# Antibody Fv variants against a HicA family toxin

Target, a bacterial addiction module toxin of the HicA family: MAKHPNKHIRQAIEYAEQNGWTFVKAGPRSHLFGRLYCPRRDPDGHIFGVQSTPRVPENHARDIRRAVDRCEHPTE

Starting antibody Fv: VH: QVQLVQSGAEVKKPGASVKVSCKAFGYTFTKHYIHWVRQAPGQGLEWVGWINPKSGKTNYAQKFQGRVTMTRDTSISTAYMELSRLRSDDTAVYYCARGLGNFATLVIWGQGTMVTVSS VL: DIQMTQSPSSVSASVGDRVTIACRASESIGTHLNWYQQRPGKAPQLLIYAASLLLSGVPSRFSGSGSGTDFTLTINSLQPEDFATYYCQQDDSDSPTFGGGTKLEIK

Folding the sequences together gives this model.
Amino acid sequence: MAKHPNKHIRQAIEYAEQNGWTFVKAGPRSHLFGRLYCPRRDPDGHIFGVQSTPRVPENHARDIRRAVDRCEHPTE
Amino acid sequence: QVQLVQSGAEVKKPGASVKVSCKAFGYTFTKHYIHWVRQAPGQGLEWVGWINPKSGKTNYAQKFQGRVTMTRDTSISTAYMELSRLRSDDTAVYYCARGLGNFATLVIWGQGTMVTVSS
Amino acid sequence: DIQMTQSPSSVSASVGDRVTIACRASESIGTHLNWYQQRPGKAPQLLIYAASLLLSGVPSRFSGSGSGTDFTLTINSLQPEDFATYYCQQDDSDSPTFGGGTKLEIK
């Protein structure tokens, strides 16, 4: 798959994949780079939109990691 | 026991309006978009639009622009779709469905509301 | 809008058969394609999302594949409860669209 141009976001996507998330590239109509689907396959599952050119790339990468980490923790 | 429960069937005359409700149970209403999808008798599924329950922001299929209004009341976890200037070809079952966040992966569907438009 | 075309519009098959349903997008949608099953008189139910991810509780005889513009739903070893109408739907754009449906009938 084509890698994200930003190093921090690229590493965050890899972190997500190591934690069971599935990365899927966006189609041509989307302004997203792609989507991360959490390993849950039920209505409580999460989808995170990965931006191509976020305003602050390090914050976006941190948000990806937080989404992954939250999915690994029990929810009430 | 996540579910969407819709209001009952409606019979309307051409030129009237209809408002269908969709009450959400078992999840945080503001976290997921509500989509509306209709199905004419013997026909396929047709996307009407979505509403973001948190902000109230909407997006409508071009075919319905100017005739549909989607709203919500977060205090009772309820979404609404109003369709005006009804025609006989608006006769359909109208479904509400919940996405995953702002994505149209429609994981939960309401039971449907039959709207009949006849002279 | 992205147009979704399903083929065939209907298919007759027997219990135990393998059935493949095709869906084509008018432009590339990556793998942002969902499949729904609708039994007569019932609301649609999600089966597959992101082209190939099975929703929890969906039998493993269902599988999805494809990317870009060409997608397939495959049902291995049909069961009586599988006789229904199947819809594909793109969620790549802000305005999702459905295919016309494929009715799977018992022979």

The site spans target strands carrying V24, K25, R35, Y37 and I47, together with two loops, one running from A26 to L32 and the other from R40 to G45. Binder residues are marked HC (heavy chain) or LC (light chain), and unmarked residues belong to the target. Numbering is sequential along each chain. All structures are computed, and every gain, loss or tie described here is a prediction rather than a measurement.

## 1. HC T105M

In the HC T105M variant, the predicted interaction with the target is greatly weakened. The CDR-H3 threonine only grazes target I47, and with methionine the complex cannot be modelled reliably. The longer side chain may need more room than this position offers.

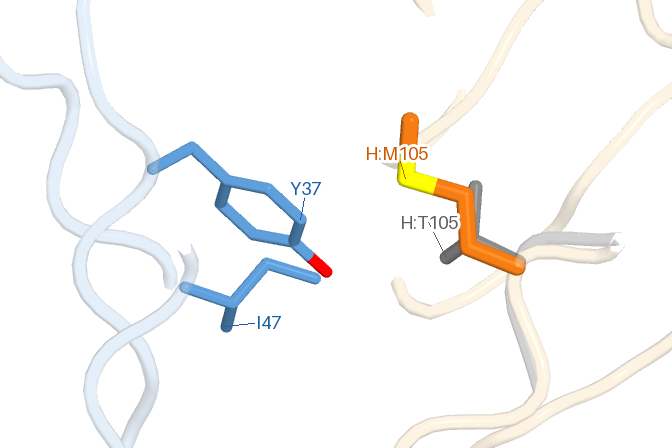
HC T105M near target Y37 and I47, with the old side chain in gray, the new one in orange and target residues in blue. The close-ups each come from a single predicted structure, whose polar contacts are dashed; some don't hold up in repeat predictions, and the text doesn't count them.

## 2. LC L53W/L54W

LC L53W/L54W likely makes a far poorer binder than the running best. In CDR-L2, LC L53 rests against target Y37 and R41, while LC L54 hardly reaches R41. The candidate has no dependable binding mode. Two indole rings may crowd the loop, but neither mutation can be blamed alone.

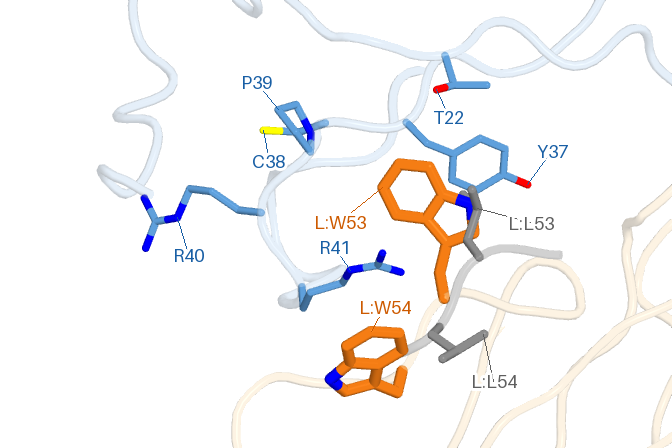
LC L53W/L54W beside target T22 and the stretch from Y37 to R41.

## 3. LC D92P

Grafting LC D92P onto the running best is predicted to loosen its grip sharply. The CDR-L3 aspartate lies against target G27 and hydrogen-bonds to its backbone. Proline has no polar side chain and restricts the loop's shape, either of which could explain why no convincing complex emerges.

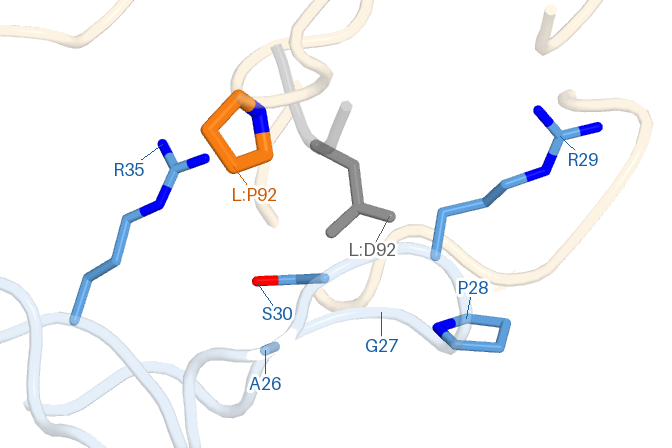
LC D92P laid onto the earlier design's pose, with target A26 to S30 and R35.

## 4. LC D92S

The LC D92S variant's computed affinity appears far lower than that of the running best. Serine is small and polar, yet it too leaves the binder's placement uncertain. This suggests that the bond to target G27 depends on the reach or charge of the carboxylate.

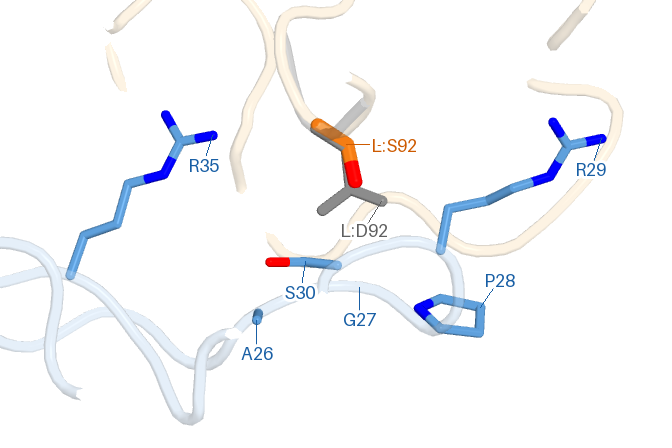
LC D92S laid onto the earlier design's pose, near target G27, S30 and R35.

## 5. LC S93Q

With LC S93Q, predicted affinity stays at about the level of the running best. Serine and glutamine both just brush target R29, so the extra length seems to add little. Elsewhere, LC L55 gains contact with D42, while LC I2 loses its packing against R29 and LC D92 its packing against G27. The mutation is not kept.

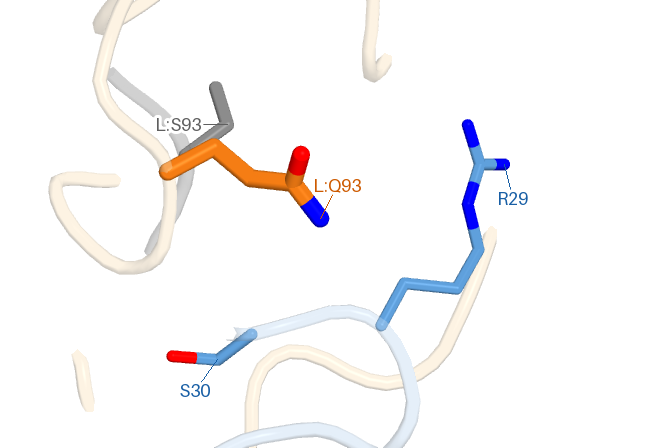
LC S93Q next to target R29 and S30.

## 6. HC G99A

In the HC G99A variant, the modelled interaction is essentially preserved. Neither residue makes a lasting target contact from this CDR-H3 position. LC L55 and LC S56 settle against target D42 and LC D92 loses its packing against G27, with no clear net effect. Glycine stays.

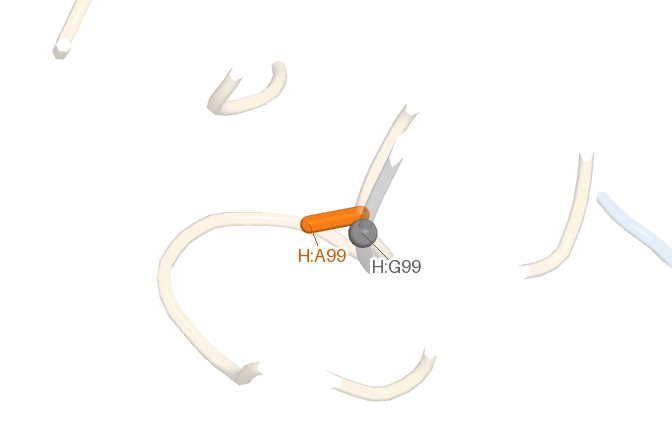
HC G99A, with no target residue near enough to be drawn.

## 7. HC F103Y

HC F103Y likely gives a binder on par with the running best. Either ring in CDR-H3 lies against target L32, R35 and I47, and tyrosine adds a hydrogen bond to the backbone of G49. That bond may only repay the cost of taking the hydroxyl out of water. Phenylalanine is retained.

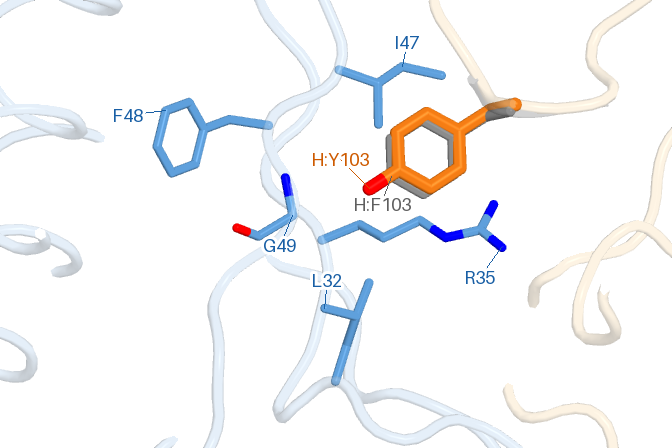
HC F103Y among target L32, R35, I47, F48 and G49.

## 8. LC D92F

Introducing LC D92F is expected to loosen the running best's hold considerably. A phenyl ring cannot replace the aspartate's hydrogen bond to target G27, and no trustworthy pose is found. Added nonpolar surface apparently does not compensate.

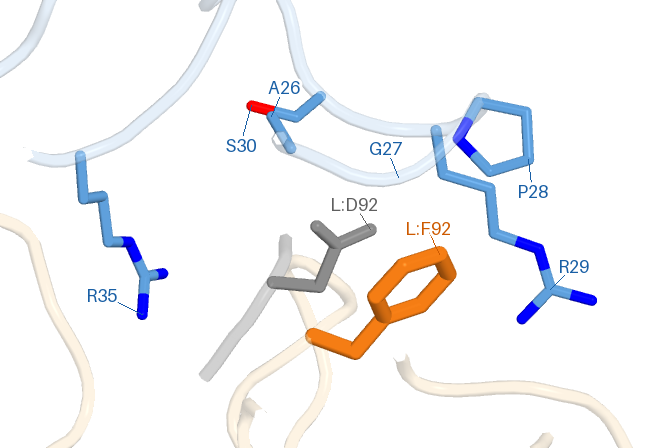
LC D92F beside target A26 to S30 and R35.

## 9. LC S28P

The LC S28P variant's predicted affinity seems about the same as that of the running best. Serine and proline at this CDR-L1 position both rest on target P28, suggesting that the contact does not need a hydroxyl. The mutation is not carried forward.

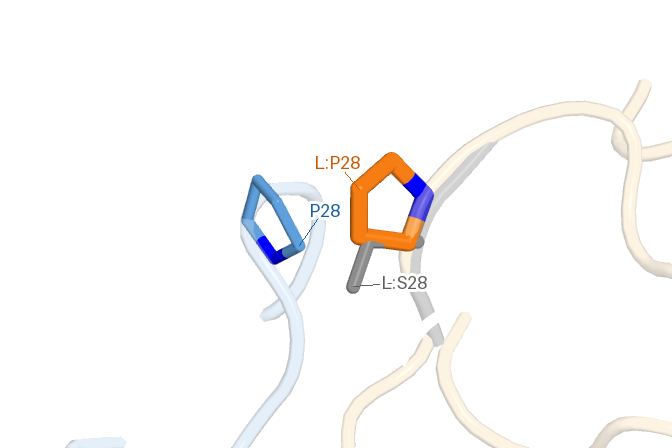
LC S28P against target P28.

## 10. LC D92W

For LC D92W, predicted affinity is greatly diminished relative to the running best. Tryptophan replaces the aspartate bonded to target G27 and leaves no well-defined complex. Since small, rigid and aromatic replacements all fare badly, loss of the carboxylate is the simplest shared explanation.

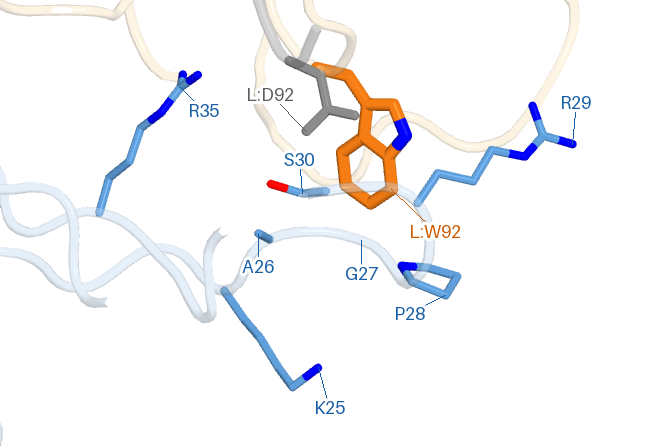
LC D92W with target K25 to S30 and R35.

## 11. LC D91I

In the LC D91I variant, the computed interaction is much weaker. LC D91 in CDR-L3 holds target R35 through both a salt bridge and a hydrogen bond from its own backbone. Isoleucine cannot pair with the arginine's charge, a plausible reason why the binder can no longer be placed with confidence. The starting design remains the running best.

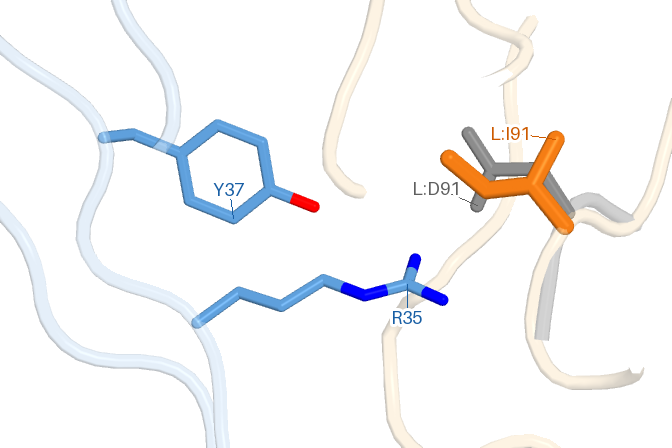
LC D91I near target R35 and Y37.

## 12. HC T105V/LC L55F

HC T105V/LC L55F likely makes a better binder than the running best. Valine exchanges threonine's hydroxyl for a methyl group and turns a glancing contact with target I47 into close packing. Taken with the methionine result, this suggests a position suited to a compact side chain.

In CDR-L2, LC L55 only skims target R41 and D42, whereas phenylalanine lies against R41, D42 and P43, perhaps because its broad face covers the loop better. LC S56 also gains contact with D42. Neither mutation is tested alone, so the credit cannot be divided. Both are carried forward.

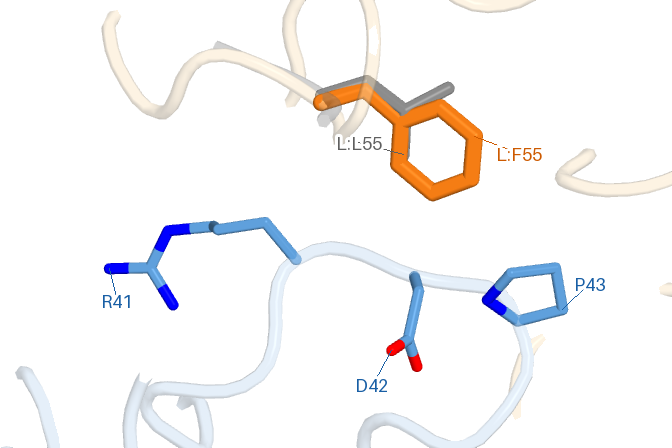
LC L55F beside target R41, D42 and P43.

## 13. LC A50F

Grafting LC A50F onto the new running best greatly loosens its predicted grip. The CDR-L2 alanine already sits against target Y37, and the phenylalanine variant yields no reliable complex. The space probably fits a methyl group but not a ring.

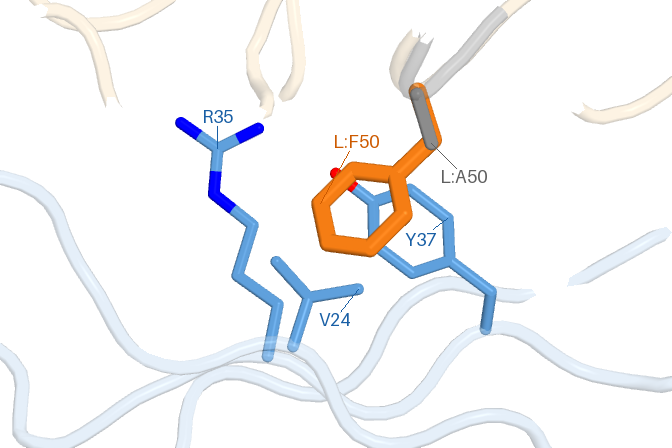
LC A50F laid onto the earlier design's pose, with target V24, R35 and Y37.

## 14. LC H32L

The LC H32L variant's modelled affinity appears higher than that of the running best. In that design the CDR-L1 histidine contacts target R35; leucine keeps this contact and also reaches V24. An aliphatic side chain may better match the valine and the hydrocarbon stem of the arginine. Although LC S56 loses its packing against R41, the candidate becomes the running best.

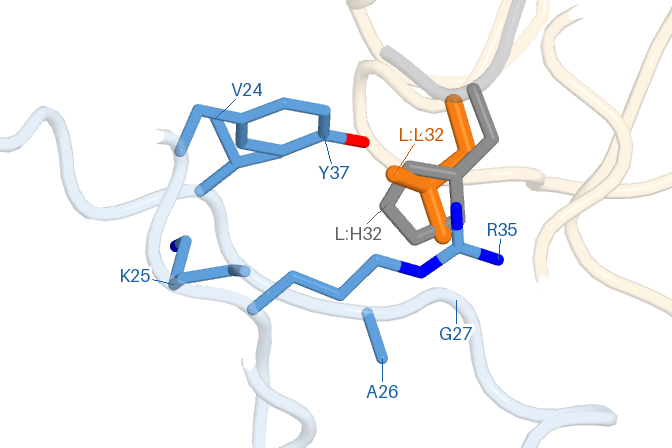
LC H32L among target V24 to G27, R35 and Y37.

## 15. LC A50L/S56E

With LC A50L/S56E, predicted affinity falls far below that of the running best. Beforehand, LC A50 touches target Y37, while LC S56 contacts D42 and shares a backbone-to-backbone hydrogen bond with R41. Afterwards the binding mode is unresolved. Leucine may crowd Y37, as proposed for phenylalanine, and glutamate may repel D42, but the two effects are not separated.

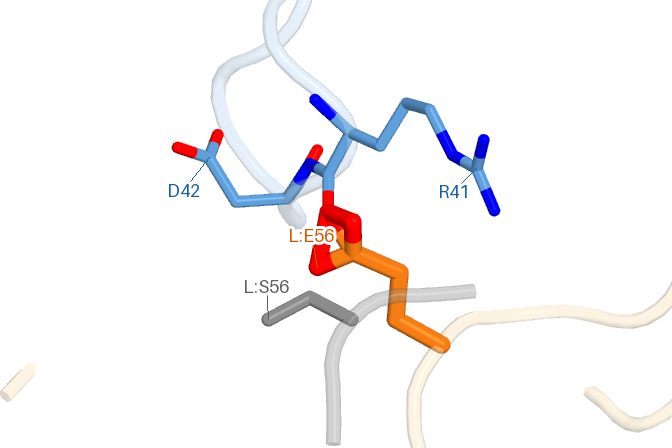
LC S56E next to target R41 and D42.

## 16. LC T31G

In the LC T31G variant, the predicted interaction is greatly strengthened. The CDR-L1 threonine makes only marginal contact with target V24, whereas glycine forms a main-chain hydrogen bond with the backbone of K25. Nearby, LC L32 gains packing against Y37 and LC D92 gains a hydrogen bond to S30. Removing the branched side chain probably lets the loop approach more closely or adopt a shape that threonine disfavors. The mutation is kept.

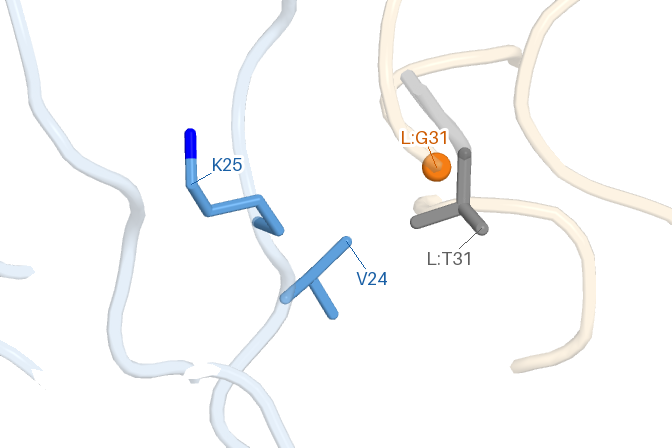
LC T31G beside target V24 and K25.

## 17. HC F103L

HC F103L likely gives a poorer binder than the running best. Leucine still contacts target R35 and I47 but loses target L32. Because tyrosine keeps these contacts and is tolerated, an aromatic ring seems to supply the span this patch needs. Phenylalanine stays.

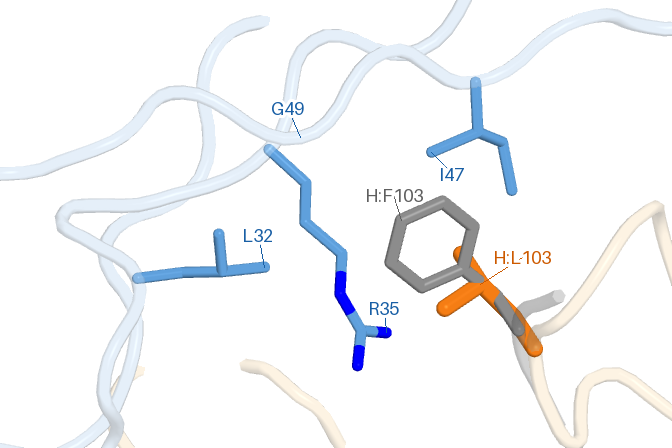
HC F103L with target L32, R35, I47 and G49.

## 18. LC D91Q

Adding LC D91Q to the running best is predicted to loosen its grip. Glutamine keeps the backbone hydrogen bond to target R35 and lies against that residue, but the salt bridge is gone. Together with the isoleucine result, this points to a need for negative charge here. The mutation is not kept.

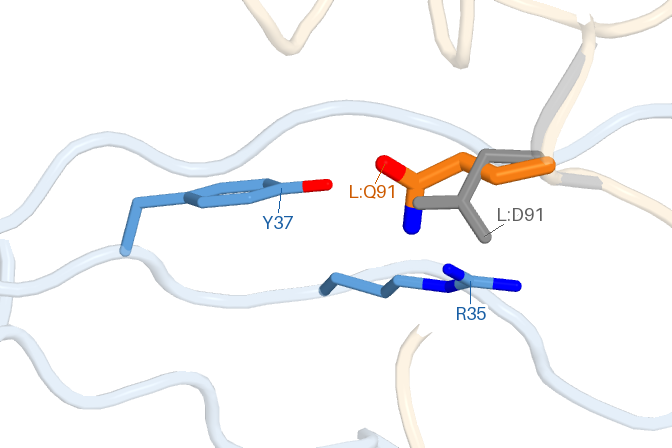
LC D91Q near target R35 and Y37.

## The best design and what the target favors

The best design overall is candidate 16, which carries HC T105V and LC T31G/H32L/L55F. It is predicted to bind far better than the start, and its interface is modelled with confidence.

Its sequence: VH: QVQLVQSGAEVKKPGASVKVSCKAFGYTFTKHYIHWVRQAPGQGLEWVGWINPKSGKTNYAQKFQGRVTMTRDTSISTAYMELSRLRSDDTAVYYCARGLGNFAVLVIWGQGTMVTVSS VL: DIQMTQSPSSVSASVGDRVTIACRASESIGGLLNWYQQRPGKAPQLLIYAASLLFSGVPSRFSGSGSGTDFTLTINSLQPEDFATYYCQQDDSDSPTFGGGTKLEIK

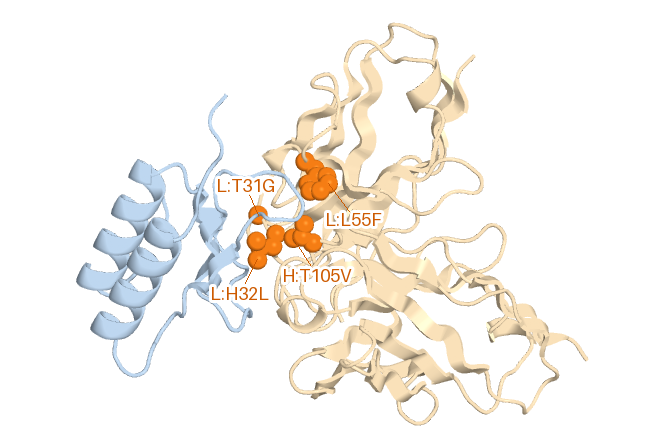
The final complex, with the target in pale blue, the binder in pale orange and side chains that differ from the start as orange spheres.

The predictions favor aspartate at both LC 91 and LC 92, the first pairing with target R35 and the second hydrogen-bonding to G27 and S30. Around R35 they favor nonpolar packing: an aromatic ring at HC 103 that spans target L32 and I47, and leucine at LC 32 against V24, A26 and Y37. Glycine at LC 31 is favored where the binder's backbone meets that of K25.

Along target R41 to P43, the favored residue is phenylalanine at LC 55, judged only in combination with valine at HC 105, whose packing against I47 is not evident in the final complex. HC R98, HC L100, HC V107 and HC I108 gather around P43, LC Y49 and LC L53 cover Y37 and R41, LC S56 bonds to the backbone of R41, and LC E27 pairs with R29, although no candidate isolates their contributions.

The predictions argue against replacing either aspartate, shrinking HC 103 to leucine, or placing a large side chain at LC 50 or HC 105. They also disfavor paired tryptophans at LC 53 and LC 54, and the combination LC A50L/S56E. Overall, they favor retained charges, close nonpolar fit and room for backbone pairing.